# Editing a nanobody against a glutaredoxin from Sanguibacter gelidistatuariae

The starting design is a 119-residue nanobody (VHH) that sits across a helical patch and a strand of the target, a glutaredoxin from Sanguibacter gelidistatuariae. All structures here are computed models, and all binding outcomes are predictions drawn from them, not measurements.

Target sequence: MVGTSAQTNRGDHVTTPTAPALTVTVVTANACHHCHDAIDVLMKNALSYQIDVREVPSSCAEGRELIATHRPPMSPLVLINGEYFSSGRLPRKKLRDYLNAHATPVVVDSDLTPQAARHHG

Starting nanobody: QVKLQESGGGLVQPGESLTLSCAVSVRLDSIFKVGWYRQAPGKQREMVASIIVGDSREYLDSVKGRFTVSRDNTKNTVKLQMNSLKPEDTAIYYCNAFQRRGGRLREYWGQGTQVTVSS

Predicted complex (target, then binder):
Amino acid sequence: MVGTSAQTNRGDHVTTPTAPALTVTVVTANACHHCHDAIDVLMKNALSYQIDVREVPSSCAEGRELIATHRPPMSPLVLINGEYFSSGRLPRKKLRDYLNAHATPVVVDSDLTPQAARHHG
Amino acid sequence: QVKLQESGGGLVQPGESLTLSCAVSVRLDSIFKVGWYRQAPGKQREMVASIIVGDSREYLDSVKGRFTVSRDNTKNTVKLQMNSLKPEDTAIYYCNAFQRRGGRLREYWGQGTQVTVSS
Repeated sequence: MVGTSAQTNRGDHVTTPTAPALTVTVVTANACHHCHDAIDVLMKNALSYQIDVREVPSSCAEGRELIATHRPPMSPLVLINGEYFSSGRLPRKKLRDYLNAHATPVVVDSDLTPQAARHHG
Repeated sequence: QVKLQESGGGLVQPGESLTLSCAVSVRLDSIFKVGWYRQAPGKQREMVASIIVGDSREYLDSVKGRFTVSRDNTKNTVKLQMNSLKPEDTAIYYCNAFQRRGGRLREYWGQGTQVTVSS
């Protein structure tokens, strides 16, 4: 009768439909052209996919540890959820294919101009 | 709720300049992407220039070198400097912004400001 038997009590799967965002770590160096390019590409993809981009300087303790662990041949080092993805120029097709397969899409809610919305009411 | 209000449109001669301004009702550092679109009569709306968080900027190819998008966080405004205007730049120019909230982007539009390049 209440109509809430399965829905309300089992909200642990229903009320958190968003998968965690992928964490993309960019380990950067000073004056790095490919570092700017990588951030640029990632931020553009963040419009379509739920990714959190964090920039980590290679000069800080975390950055030094990541470089020591992964030993990338070039900067930047890019990790996704802690796993090696690329170094040097960020490969755009590889990134898009990876995000298509593993990332949750961003939902875009478009707010019509208030005037257009009010015309029908 | 984000409100966007454009100003600075008008009628100019080819080769002249205009500056469009968009007042944003929230702090700009809370906006994921902000920029300018335009729509000429009978054409689809097209992106002209934008700024994404991290200060990445993108331009329509036909306006590169002539148009510059910028933002002023202290005045909460986004500007479009339009130099060397051509008749094909004639359109209604709209401010557009995306605000991220969780796994959603909310898209907002201004009312538009007319730019007419004639002679």

Numbering runs sequentially along each chain, without an antibody scheme. The binder's CDR1 and CDR2 cover the helical patch: F32 and K33 meet target L47, I52 and V53 meet target M43, and S56 hydrogen-bonds to target D40. In CDR3, the backbones of G103, L105 and E107 pair with the target strand from V107 to D111, and R104 forms a salt bridge with target D109. Each design is made from, and compared with, the best so far, called the working design.

## Design 1: F32M

Binder F32 in CDR1 rests against target A46 and L47. With F32M, the binder may well bind just as before, by prediction. Methionine keeps these contacts, suggesting that an aromatic ring is dispensable. The pose shifts, with binder I52 gaining target L47 and S56 losing its hydrogen bond. The edit is not kept.

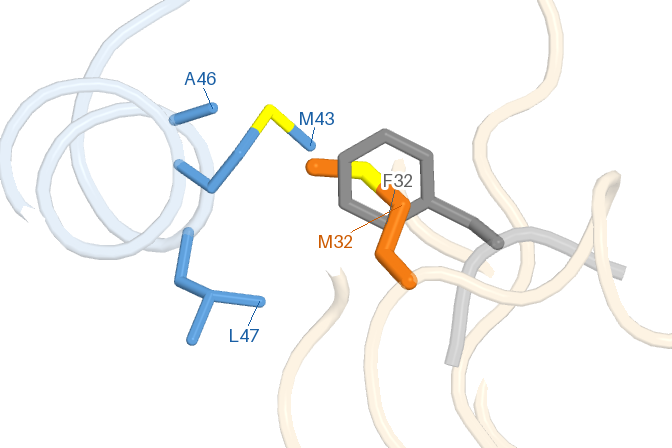
F32M beside target M43, A46 and L47, with the old side chain gray, the new one orange and target residues blue. In every panel, a dashed line is a polar contact in that particular model; some don't hold up in repeat predictions, and the text doesn't count them.

## Design 2: L105P

Binder L105 in CDR3 contacts target L47, V106 and V108, while its backbone bonds to target V107 and D109. Under the L105P variant, interaction is predicted to be disfavoured. The model cannot place the binder reliably. Proline lacks an amide hydrogen and leucine's reach, so it probably disrupts strand pairing and hydrophobic packing together. L105 stays.

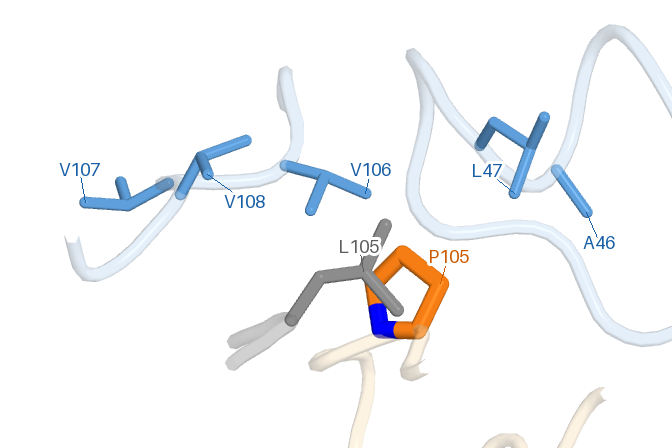
L105P with target A46, L47 and V106 to V108.

## Design 3: G54S+S56L

In CDR2, binder G54 has no persistent contact and S56 hydrogen-bonds to target D40. With G54S+S56L, predicted affinity rises. S54 takes over the bond to D40 and touches target M43, while L56 lies against target D40 and K44. The pair seems to preserve a polar anchor while covering more of the helix, though neither edit can be credited alone. This becomes the working design.

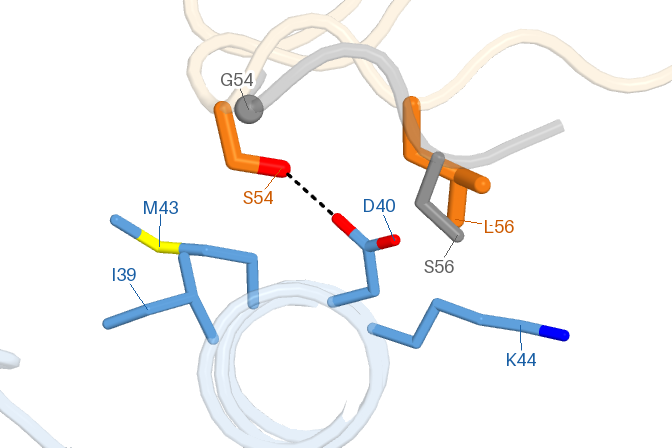
G54S+S56L with target I39, D40, M43 and K44.

## Design 4: E107K

Binder E107 in CDR3 has a backbone bond to target D109, and both touches and hydrogen-bonds to target S110. The predicted effect of E107K is detrimental. Lysine keeps the backbone bond and still touches S110, but the hydrogen bond to that serine disappears, a possible cause. Binder R100 gains target Q50. The edit is dropped.

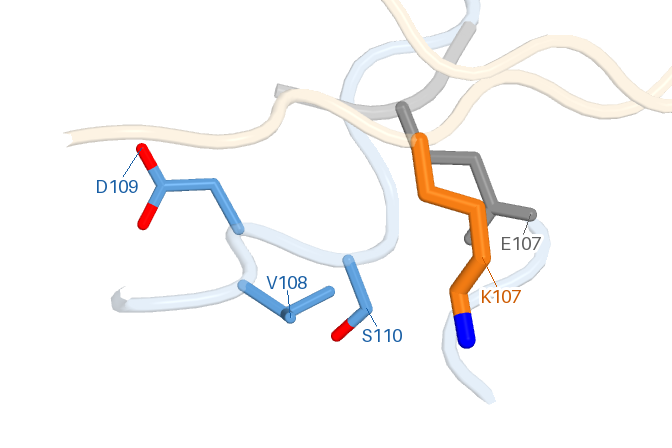
E107K with target V108, D109 and S110.

## Design 5: G103P

Binder G103 in CDR3 makes a backbone bond with target V107. With G103P, the model suggests the binder may well bind much as before. Proline preserves that bond. Binder W109 gains target T113 while R104 loses its salt bridge, and these changes may cancel. The working design is unchanged.

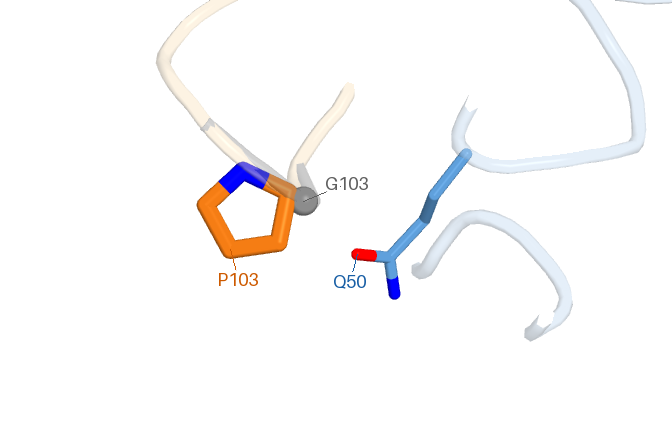
G103P with target Q50.

## Design 6: F32L

Binder F32 now contacts target M43, A46 and L47. Under the F32L variant, interaction is predicted to be favoured. Leucine keeps A46 and L47, while binder R100 gains target Q50 and R104 settles against target D109. Since methionine brought no benefit, leucine's compact, branched shape may be what suits this nonpolar spot. F32L joins the working design.

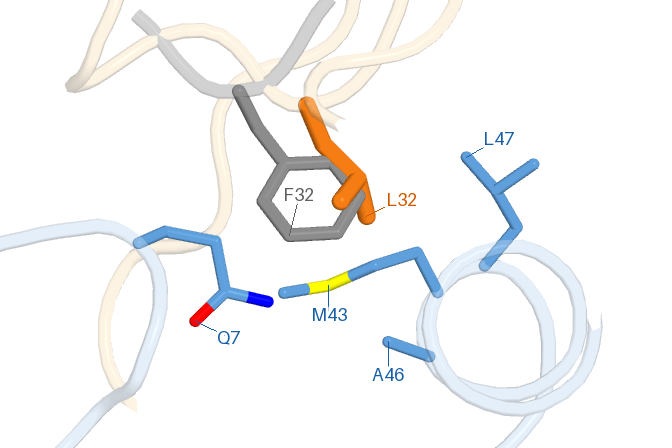
F32L with target Q7, M43, A46 and L47.

## Design 7: K33I+L56G

Binder K33 in CDR1 touches target L47, and L56 covers target D40 and K44. With K33I+L56G, predicted affinity falls sharply. Isoleucine still meets L47, but glycine only grazes D40, and binder I52 trades target M43 and K44 for D40. Uncovering the helix is a plausible cause, although the edits are not separated. Neither is kept.

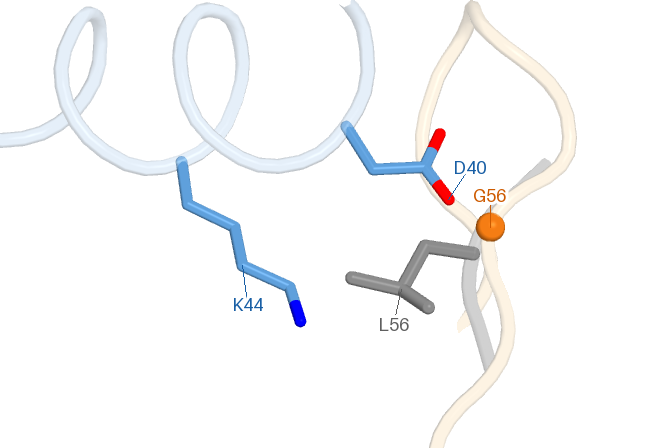
L56G with target D40 and K44.

## Design 8: L56R

Binder L56 lies across target D40 and K44. The predicted effect of L56R is strongly detrimental. Arginine touches D40 without forming a salt bridge, loses K44 and comes close to target R92. Repulsion from R92 probably contributes, so a nearby acid is not reason enough to add positive charge. L56 stays.

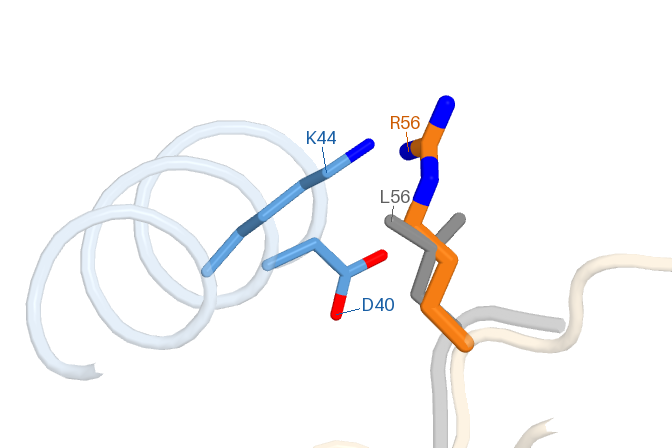
L56R with target D40 and K44.

## Design 9: E107K with F32L present

Binder E107 now has its backbone bond to target D109 and touches target S110, without a hydrogen bond there. With E107K, the binder may well bind just as before, according to the model. Lysine exchanges these contacts for a salt bridge with target D111. That compensation, with no S110 bond to lose, may explain the difference from design 4. The edit is not adopted.

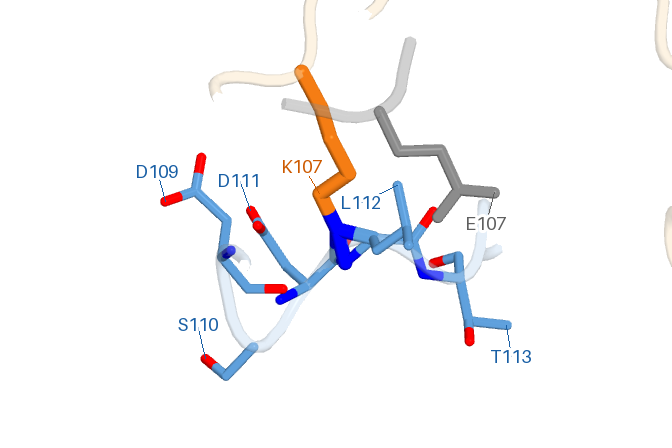
E107K with target residues D109 to T113.

## Design 10: G103P with F32L present

Binder G103 still bonds through its backbone to target V107. Under the G103P variant, interaction is predicted to be favoured. The bond persists, while binder I52 loses target K44 and R104 loses target V107, so contacts do not explain the gain. Proline may stiffen CDR3 in a useful shape, though design 5 shows that any benefit depends on context. G103P joins the working design.

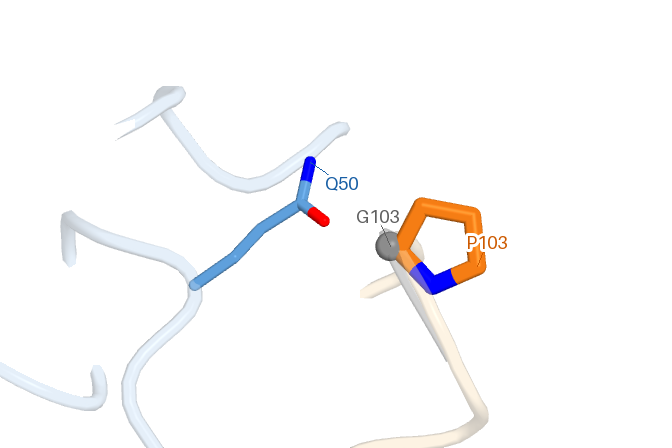
G103P in the F32L background, with target Q50.

## Design 11: I52W+E107Y

Binder I52 in CDR2 touches target M43. E107 now bonds to the backbone of target D109 and D111 and hydrogen-bonds to target S110. With I52W+E107Y, predicted affinity falls steeply. The pose shifts: tryptophan spreads over target M43, K44 and L47, while tyrosine leaves the strand for target P114. Binder K33 loses L47 and L56 loses K44. The bulky rings may displace existing contacts, and both edits are dropped.

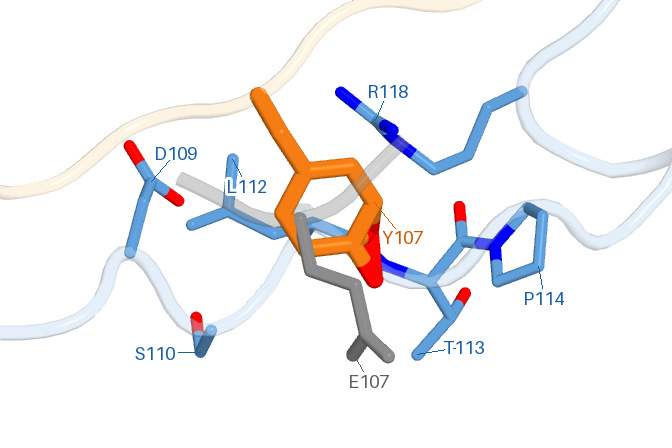
E107Y with target D109, S110, L112, T113, P114 and R118.

## Design 12: R100E+R104K

In CDR3, binder R100 now touches target Q50, hydrogen-bonds to the backbone of target I51 and forms a salt bridge with target D52. Binder R104 pairs with target D109. The predicted effect of R100E+R104K is strongly detrimental. Lysine keeps the D109 bridge, but glutamate finds no lasting partner, the pose moves and binder P103 loses its backbone bond. Charge reversal near D52 is the likelier cause, though it is not isolated. Neither edit is kept.

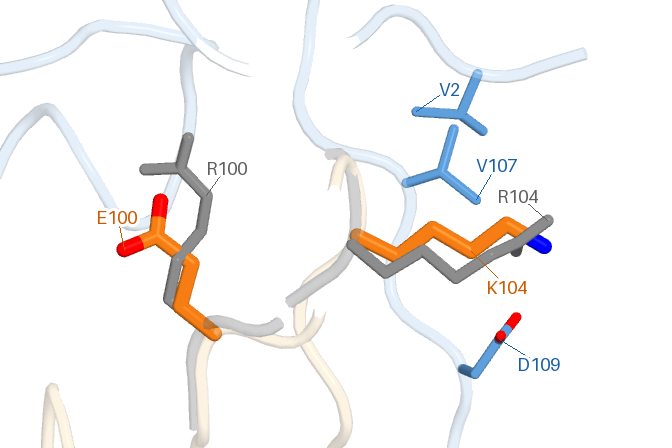
R100E+R104K, with the old binder laid onto the new pose, and target V2, V107 and D109.

## Design 13: R100V

Binder R100 engages target Q50, I51 and D52. With R100V, the prediction is that the binder may well bind far less avidly. Valine makes no stable contact, the pose shifts and binder P103 again loses its bond to target V107. Removing arginine is thus costly even without charge reversal, probably because it anchors this side of CDR3. R100 stays.

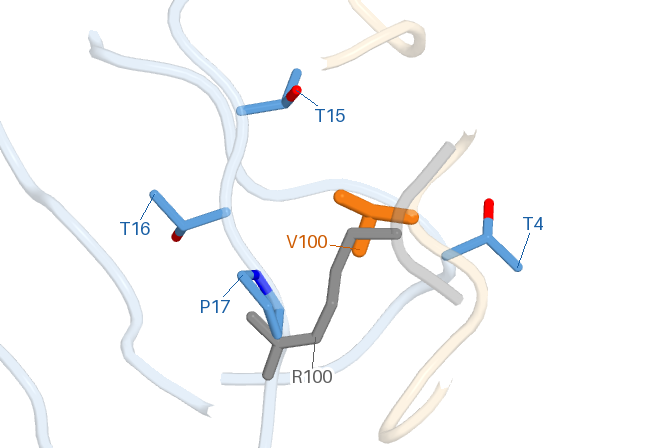
R100V, with the old binder laid onto the new pose, and target T4, T15, T16 and P17.

## Design 14: I52N+F98E

Binder I52 touches target M43, and F98 in CDR3 touches target L47. Under the I52N+F98E variant, interaction is predicted to be strongly disfavoured. No dependable pose emerges. Polar and charged groups are probably poor partners for this hydrophobic patch, but each edit's share is unknown. Both are discarded.

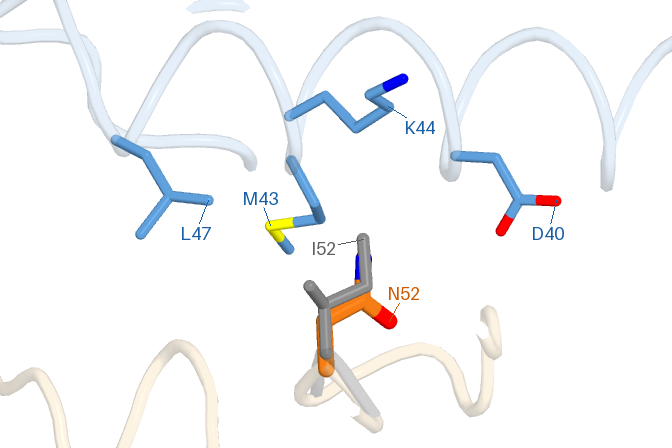
I52N, with the variant laid onto the earlier design's pose, and target D40, M43, K44 and L47.

## Design 15: L105V

Binder L105 spans target L47, V106 and V108 and pairs with the strand backbone. With L105V, predicted affinity falls. Valine keeps the backbone bonds and V106, but loses L47 and V108. Strand pairing alone seems insufficient, with leucine's length needed to join helix and strand. The edit is dropped.

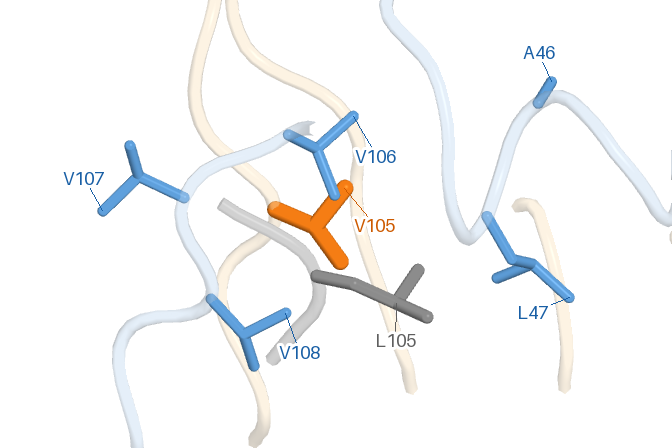
L105V with target A46, L47 and V106 to V108.

## Design 16: E107Y

Binder E107 hydrogen-bonds along target D109, S110 and D111. The predicted effect of E107Y is detrimental. Tyrosine gives up these bonds to lie against target V108, T113 and P114. Binder R106 gains a salt bridge with D109, which apparently does not compensate. The loss is smaller than in design 11, suggesting that I52W added to that one. E107 stays.

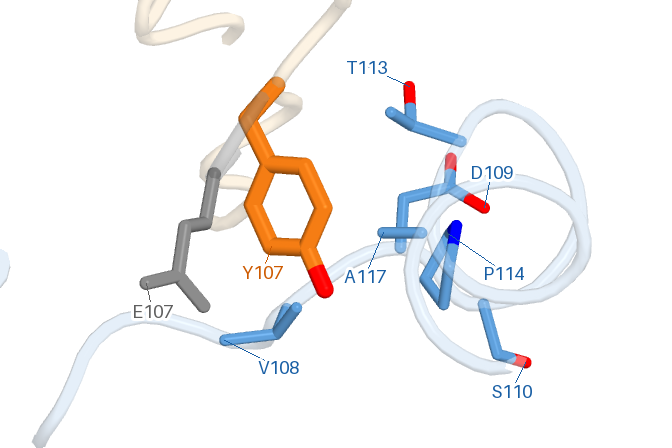
E107Y with target V108, D109, S110, T113, P114 and A117.

## Design 17: R100L

Binder R100 reaches target Q50, the I51 backbone and D52. With R100L, the modelled binder may well bind far less avidly. Leucine only brushes target V106, and the pose shifts. Like glutamate and valine, it lacks the long, positively charged hydrogen-bond donor that this site appears to need. The edit is not kept.

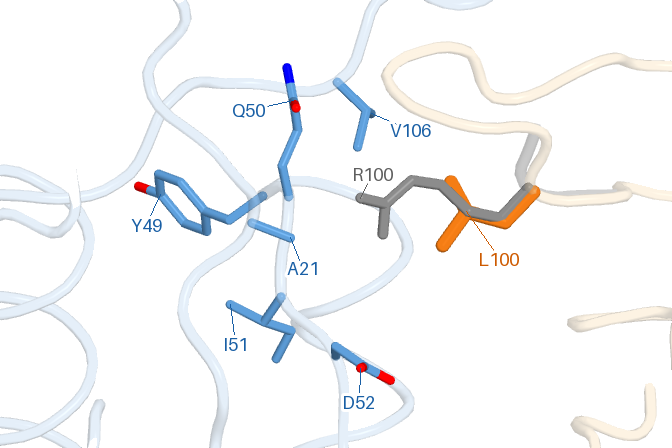
R100L with target A21, Y49, Q50, I51, D52 and V106.

## Design 18: S54L

Binder S54 hydrogen-bonds to target D40 and touches target M43. Under the S54L variant, interaction is predicted to be disfavoured. Leucine contacts target I39 instead, the pose shifts and binder R104 loses its salt bridge. New nonpolar contacts seem a poor exchange for the hydroxyl's bond to D40. S54 stays.

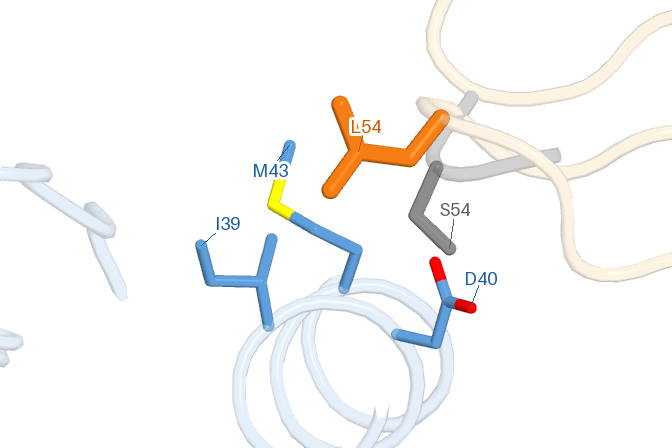
S54L with target I39, D40 and M43.

## Design 19: S54D+P103A

Binder S54 contacts target D40 and M43, and P103 makes a backbone bond with target V107. With S54D+P103A, predicted affinity falls sharply. Alanine keeps the backbone bond, but aspartate has no consistent contact, and neighbouring binder D55 sits close to the like-charged D40. Repulsion and a looser CDR3 could each contribute. Neither edit is kept.

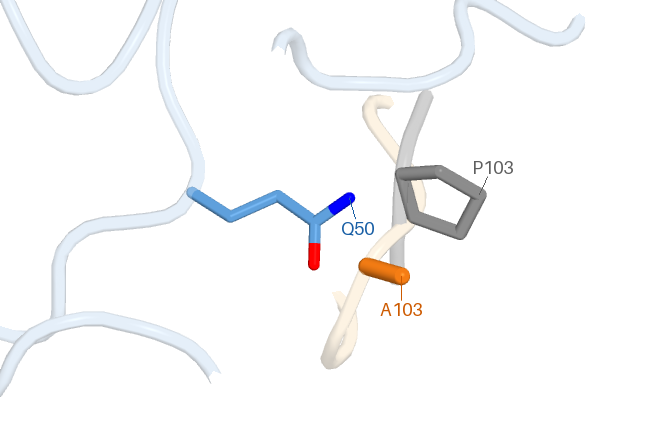
P103A with target Q50.

## What the target wants from a binder

The best design overall is design 10, carrying F32L+G54S+S56L+G103P. It has a confidently modelled interface and is predicted to bind far better than the start.

Final nanobody: QVKLQESGGGLVQPGESLTLSCAVSVRLDSILKVGWYRQAPGKQREMVASIIVSDLREYLDSVKGRFTVSRDNTKNTVKLQMNSLKPEDTAIYYCNAFQRRGPRLREYWGQGTQVTVSS

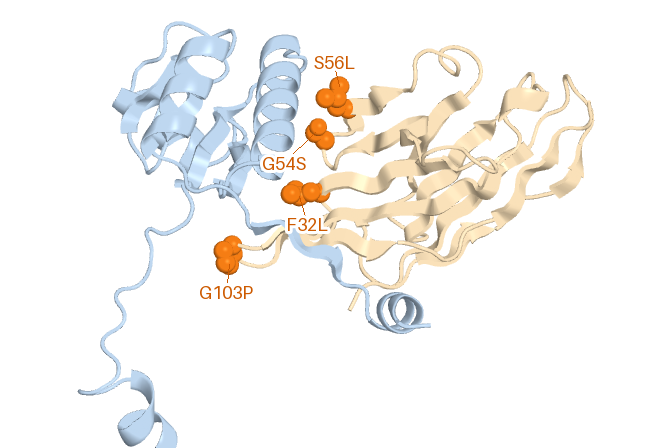
The whole final complex, with the target pale blue, the binder pale orange and side chains that differ from the start as orange spheres.

On the helical patch, the predictions favor moderately sized hydrophobic side chains over target M43, A46 and L47. Binder L32, I52, V53 and F98 supply these, with leucine preferred at 32. At the polar edge, they favor a small hydrogen-bond donor at binder 54 for target D40 and leucine at 56, while binder E58 forms a salt bridge with target K44.

In CDR3, they favor arginine at 100 for target Q50, I51 and D52, and leucine at 105 to span helix and strand. Binder P103, L105 and E107 pair with the target backbone, and R104 bridges to target D109. Proline at 103 helps in the F32L background, and neither lysine nor tyrosine improves on glutamate at 107.

The predictions argue against replacing binder R100, shortening L105 or making it proline, and placing arginine at 56 or leucine at 54. With less certainty, since these edits came in pairs, they also discourage glycine at 56, an acid at 54, tryptophan at 52, and polar residues at 52 and 98.